# Fitting a nanobody to a universal stress protein

The site posed a problem of mixed chemistry: a binder had to cover exposed hydrophobic side chains on helices and strands while accommodating the arginines, histidines and glutamines among them. The target was a nucleotide-binding universal stress protein of the UspA family, from Conyzicola, and the binder a nanobody. All structures and binding effects described here were computed, not measured.

Target: MDEHGAELADTIVVGHDGSKDGDAAFEVALGLAARLGCALRLVRAWSAETAPHGTLMAGGYVASLAEASASIARVVERDAASRAADHPEVRIDYLARFGQAEAVLIAASSGALMLVVGGRGRGGFASMLLGSVSEQCVRHAHCPVLVVRTEKHGRADRNKERVTS

Starting nanobody: QVQLVESGGGLVQPGGSLRLSCAASGFTISSRVMSWVRQAPGEGFEWVSSIYRDGGPTDGDSAKGRFTTSRDDAKNTLYLQMSNLQPEDTGVYYCATYDGDSLSDDDLSWGQGTQVTVSS

A model of the two together, with the target as the first chain:
């Protein structure tokens, strides 16, 4: 029951953007929620430029913010289904909110146990430590922030059987 | 009770400037992320900009650097300074904030908006 913010103190909020780091952030947040016995809130920020295809128009008319958010939340839930199935005991709320990603996530962090974000979003370059969303969340969120990165997977040649001339 | 009242819109020529105001009541404007949102005729809503609790604004691509968001904490008022306005900037401008404590209700509070019309 999400009535007065008390349940938010037992909720991990995680950002969704469809990126590799975002997917890793969801997996980490889901595992933490399972271990801590708390709920998970998967939040997708959207705009006209970032909304999934087909979610902003219905039958030749422009969808309202509520209609678009509901459509996007269904896409988010569908995209998350296989990962969510790894922890069926975790209660997950799927939410879409109109706005810039960092502003939406920072607002959603108010009263939350923690905010989990990917280190880089869909537009991040390999040379960046943090994307703009994660950097702003670290600076401005209203709860602890966990940044999840997947970049340490370089092809380091570290086996002990090197061939040297 | 949260109330947001936008003002300062009007009819301007291309290349002109306007300053929009949003008077907030029922909460302290510096305690929340505040945003500007617009809706062009026949279009969906478009995020314009936000300002964080510490006063750091975000730049949106929709304005391409022509708009500056600020606030006056003593007056509890949010501003949007718009410059070099173009016909595609025509629309209704709203200020908005999320209620961080309620995700089961309409969590975006906004005003009635102020009309900006840029005639070519």

Residues are numbered sequentially along each chain, without an antibody numbering scheme. A script chose the mutations, making each step on the best design so far, the incumbent.

## Step 1: V33W + G100R

The binder's V33, in CDR1, lay against target A103 and I106, while its G100, in CDR3, grazed target A107 and S110. The variant was a poorer predicted binder. It could not be placed reliably on the target, perhaps because one or both larger side chains lacked room.

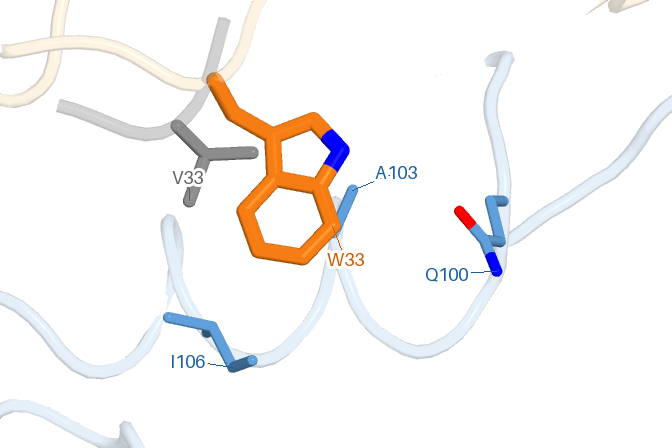
V33W near target Q100, A103 and I106, with the old side chain gray, the new one orange and target residues blue. Throughout, dashed lines are the polar contacts of just the one model drawn; the description keeps to bonds found in a majority of the models.

## Step 2: Y52W + D107F

In CDR2, Y52 rested on target I106, Q136 and H140; in CDR3, D107 met target R97. This pair was expected to give a weaker binder. Its position on the target was uncertain, leaving no contacts to show which mutation mattered.

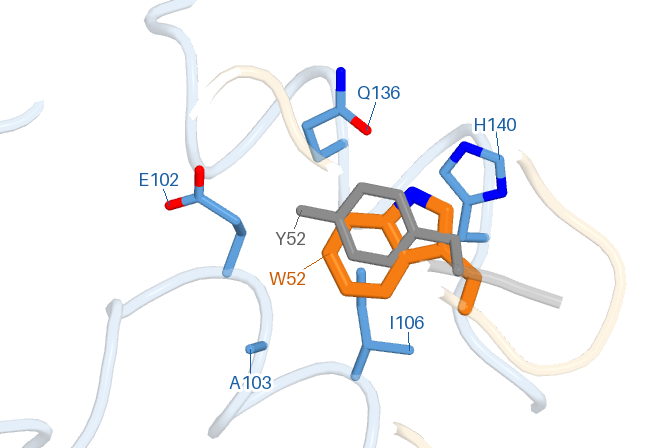
Y52W beside target E102, A103, I106, Q136 and H140.

## Step 3: L103Y + S104D

The binder's L103 lay against target R41 and L95, and S104 had no consistent partner. Predicted binding was essentially unchanged, and the incumbent stayed. Y103 met target H4, R41 and D93, hydrogen-bonding to D93 but giving up L95, while D104 only brushed R97. The gains may simply have offset the loss.

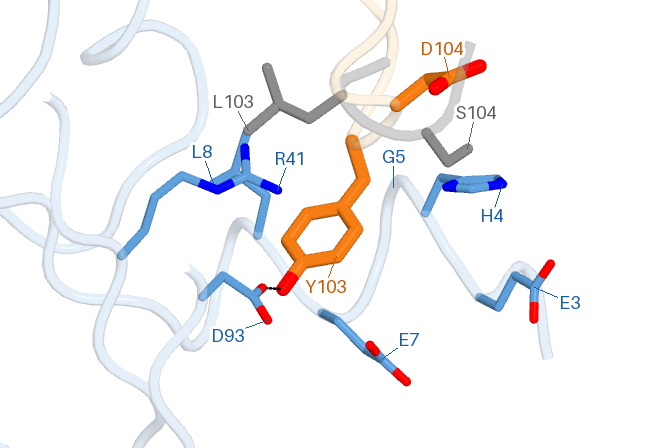
L103Y + S104D among target residues including H4, R41 and D93.

## Step 4: Y52W + S104A

Y52, the contact for target I106, Q136 and H140, was replaced again, this time with the unengaged S104. The result was a poorer predicted binder. Again no dependable complex emerged. The mutation shared with step 2 suggested that tryptophan fitted badly at 52, though it was never tested alone.

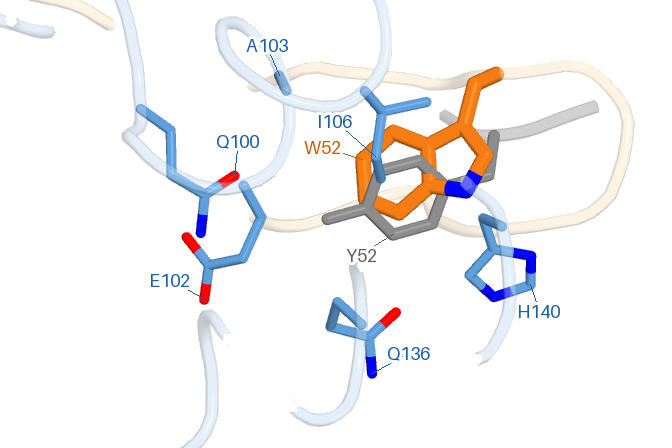
Y52W with target Q100, E102, A103, I106, Q136 and H140.

## Step 5: P57F + S102E

Neither P57 in CDR2 nor S102 in CDR3 touched the target consistently. The variant was a better predicted binder and became the incumbent. The nanobody shifted, bringing Y52 against target A103. F57 found no regular partner, and the binder's E102 only grazed target R41. Charge attraction or altered loop shape may have helped, but the new side chains' contacts explained little.

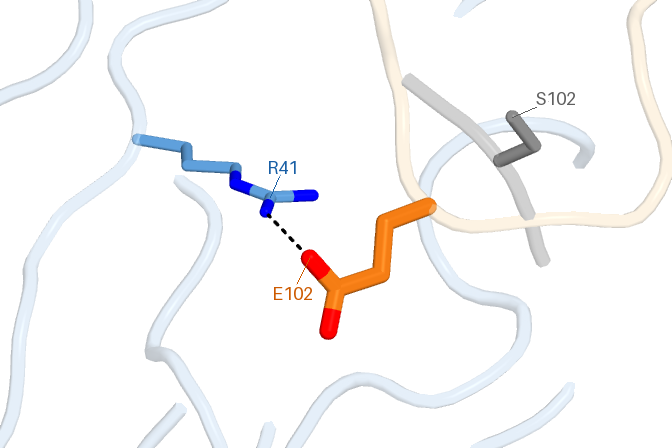
S102E near target R41.

## Step 6: D101A + D107Y

In the shifted complex, neither CDR3 aspartate had a lasting target contact. Replacing them gave what was expected to be a stronger binder, and both mutations were carried forward. Y107 lay against target R97 and hydrogen-bonded to the backbone of F98, while A101 brushed R41. The backbone of binder E102 also bonded to target R97, and binder D105 reached A66. Tyrosine offers a flat face for arginine and a hydroxyl for hydrogen bonding, which plausibly helped, although A101 may have contributed.

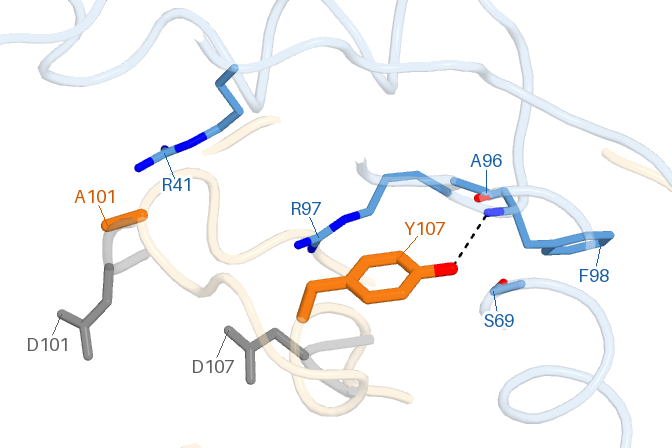
D101A + D107Y with target R41, S69, A96, R97 and F98.

## Step 7: D54Y + G56D

In CDR2, D54 just reached target H140, and G56 had no regular contact. A better predicted binder resulted and took over as incumbent. Y54 settled against H140, D56 hydrogen-bonded to it, and binder D105 gained target S69 and A70. Histidine can accept both an aromatic neighbor and a polar partner, so the mutations may have complemented each other.

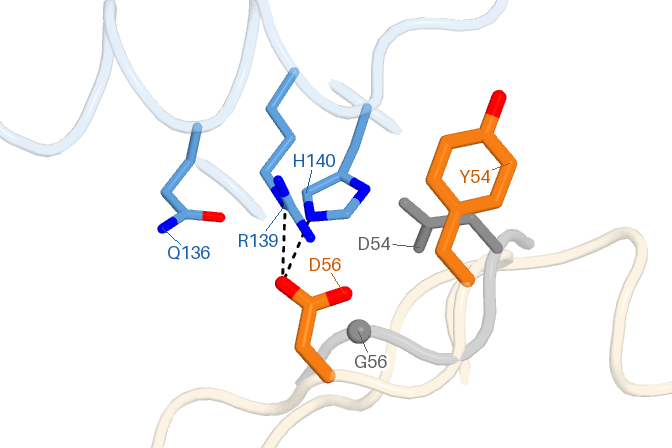
D54Y + G56D near target Q136, R139 and H140.

## Step 8: G100S + Y107G

The binder's G100 lightly touched target L8, R41, A107 and A108. Its Y107 lay against S69 and R97, hydrogen-bonding to S69 and the F98 backbone. The variant was expected to be a weaker binder. S100 made no consistent contact, G107 only skimmed R97, and D105 lost S69 and A70. Binder Y98 gained R97 and D106 gained L65, apparently too little to replace the tyrosine, though S100 could also have cost something.

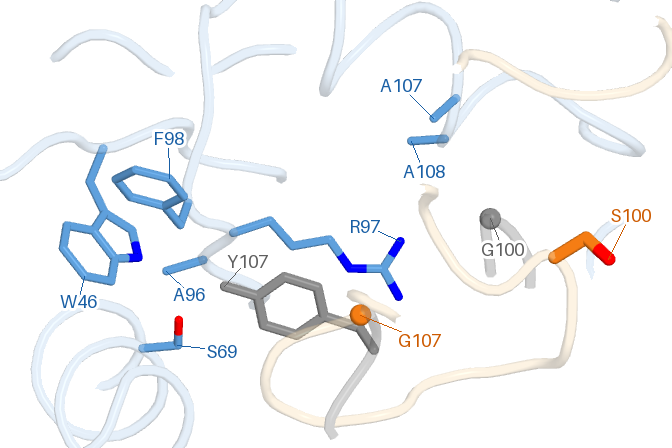
G100S + Y107G with target W46, S69, A96, R97, F98, A107 and A108.

## Step 9: T58S + L103V

T58 grazed the target's E102, while L103 covered target R41, D93 and L95. This was neither a better nor a poorer predicted binder, so the incumbent remained. S58 hydrogen-bonded to target Q100, V103 kept only R41, and the A101 backbone bonded to R41. As in step 3, position 103 seemed tolerant, at least when new polar contacts accompanied the change.

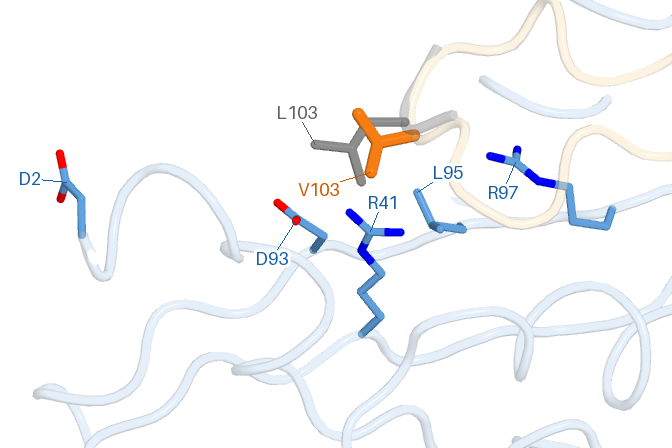
L103V beside target D2, R41, D93, L95 and R97.

## Step 10: R53N + A101P

The binder's R53 lay along target H142, hydrogen-bonding to it and to the A141 backbone; A101 brushed target L8 and R41. The variant was a far poorer predicted binder. N53 merely grazed H140, and P101 met S110. Despite gains elsewhere, the bond from D56 to target H140 vanished, as did the contacts of V33 with A107 and D105 with S69. Asparagine probably lacked arginine's reach, and proline may have distorted CDR3.

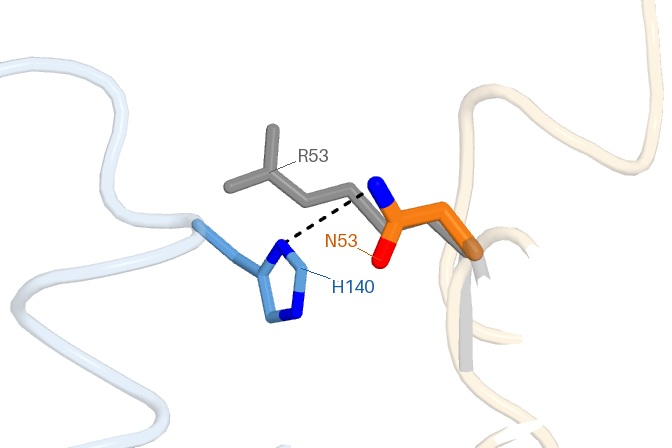
R53N near target H140, with the old binder laid onto the new pose.

## Step 11: Y52R + D105G

Y52 covered target A103, I106 and H140. D105 lay against target A66, S69 and A70 and formed a salt bridge with R97. A much weaker binder was expected from this pair. No trustworthy arrangement was found. Putting charge on a largely hydrophobic patch and deleting a salt bridge were both plausible causes.

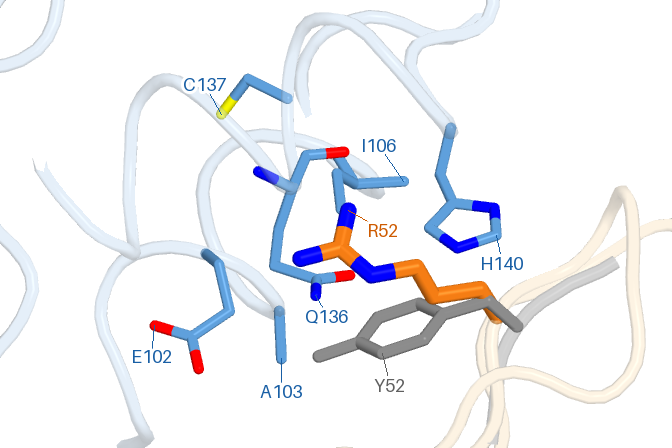
Y52R near target E102, A103, I106, Q136, C137 and H140, with the variant laid onto the earlier design's pose.

## Step 12: S104G + Y107R

The S104 backbone hydrogen-bonded to target R97, and Y107 engaged target S69, R97 and F98. The mutations produced a far poorer predicted binder. G104 only brushed R41, and R107 had no stable partner. Binder S50 and Y98 found new contacts, but Y98 lost target V104, V33 lost A107, and the E102 backbone released R97. The new arginine may have been repelled by R97, while glycine may have loosened the loop.

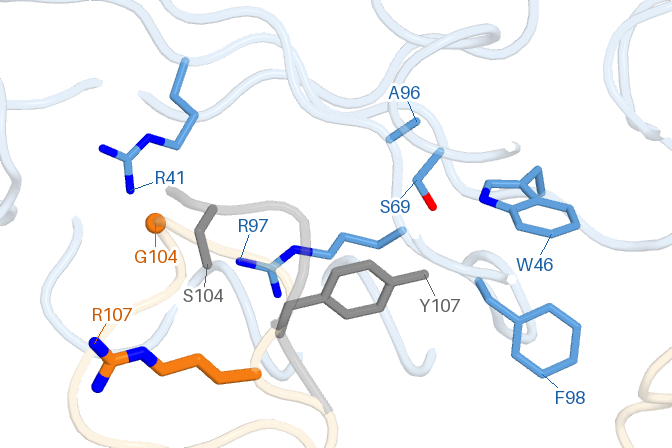
S104G + Y107R with target R41, W46, S69, A96, R97 and F98.

## Step 13: L103Q + D105K

L103 rested on target R41, D93 and L95, while D105 paired with R97 and touched A66, S69 and A70. The variant was expected to be a weaker binder. Neither new side chain held a contact, and the binder's E102 backbone lost its bond to R97. Since position 103 had tolerated other changes, charge reversal at 105 was the likelier cause, though glutamine was not cleared.

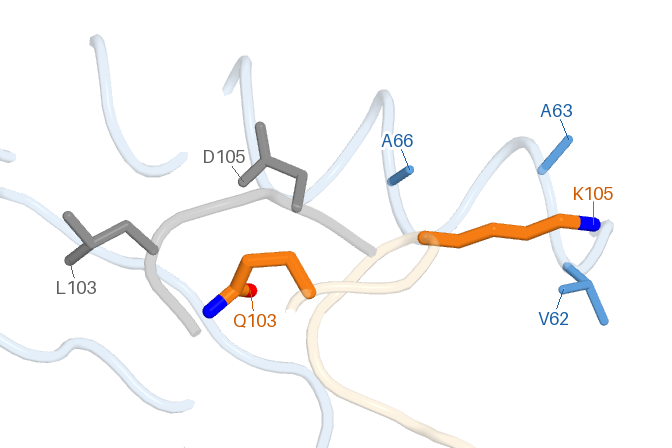
L103Q + D105K near target V62, A63 and A66, with the old binder laid onto the new pose.

## Step 14: S31R + Y107D

S31 in CDR1 grazed target H142, and Y107 spanned target S69, R97 and F98. This combination was a much poorer predicted binder. R31 still only grazed H142, and D107 merely brushed A66. Binder Y98 traded target V104 and A107 for R97, whose backbone partner switched from binder E102 to D106. With steps 8 and 12, this suggested that neither charge nor smallness could substitute for tyrosine at 107.

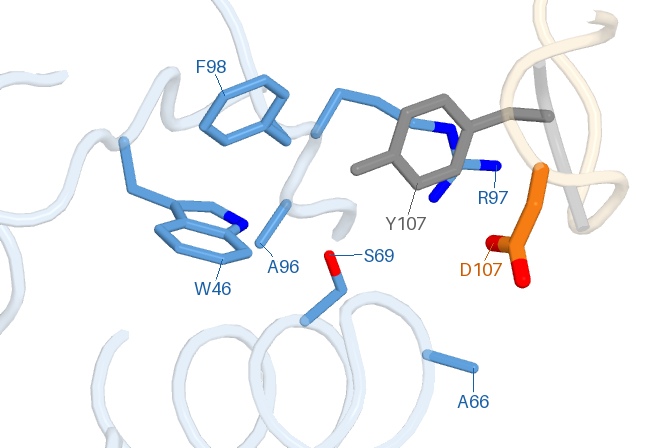
Y107D with target W46, A66, S69, A96, R97 and F98.

## Step 15: V33W + Y54E

V33 nestled against target A103, I106 and A107, and Y54 against H140. The variant was expected to be a far weaker binder. As in step 1, it could not be positioned reliably. Tryptophan probably crowded the helix, although losing the ring at 54 may also have mattered.

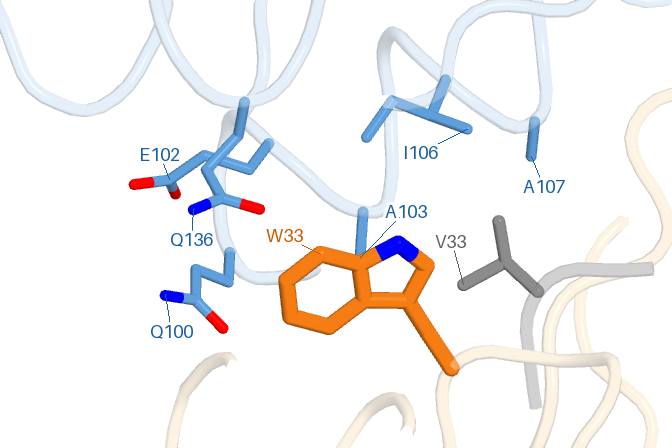
V33W beside target Q100, E102, A103, I106, A107 and Q136.

## The resulting design

The best design came from step 7 and carried D54Y + G56D + P57F + D101A + S102E + D107Y. It was a far better predicted binder than the start, with a confidently modelled interface.

Final nanobody: QVQLVESGGGLVQPGGSLRLSCAASGFTISSRVMSWVRQAPGEGFEWVSSIYRYGDFTDGDSAKGRFTTSRDDAKNTLYLQMSNLQPEDTGVYYCATYDGAELSDDYLSWGQGTQVTVSS

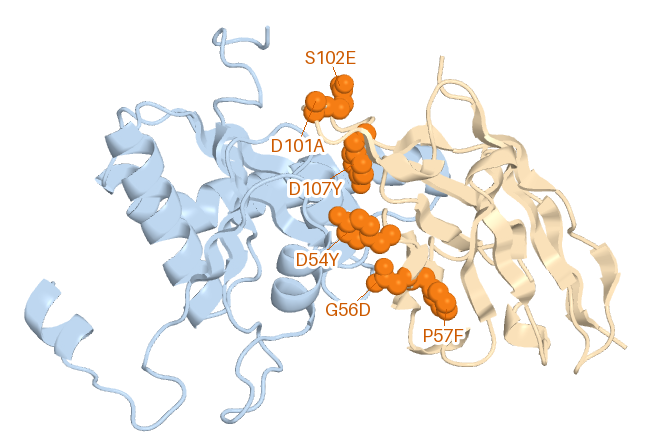
The final complex, with the target pale blue, the binder pale orange and side chains that differ from the start as orange spheres.

## What this target wants

The predictions favored a compact hydrophobic residue at binder position 33 and tyrosine at 52, both against target A103 and I106. Around target H140 and H142, they favored a long hydrogen-bond donor at 53, an aromatic ring at 54 and an acceptor at 56. Around target R97, they favored aspartate at 105, tyrosine at 107 and a CDR3 backbone placed for hydrogen bonding. Binder Y98 and the framework residues V37, F45, W47 and W110 supplied further contacts around target L65 and F98, but were never varied.

Positions 58 and 103 appeared more forgiving. The predictions argued against tryptophan at 33 or 52, arginine at 52, and loss of D105 or Y107, especially to a positive charge near target R97. Because every mutation came paired with another, these preferences remain inferences.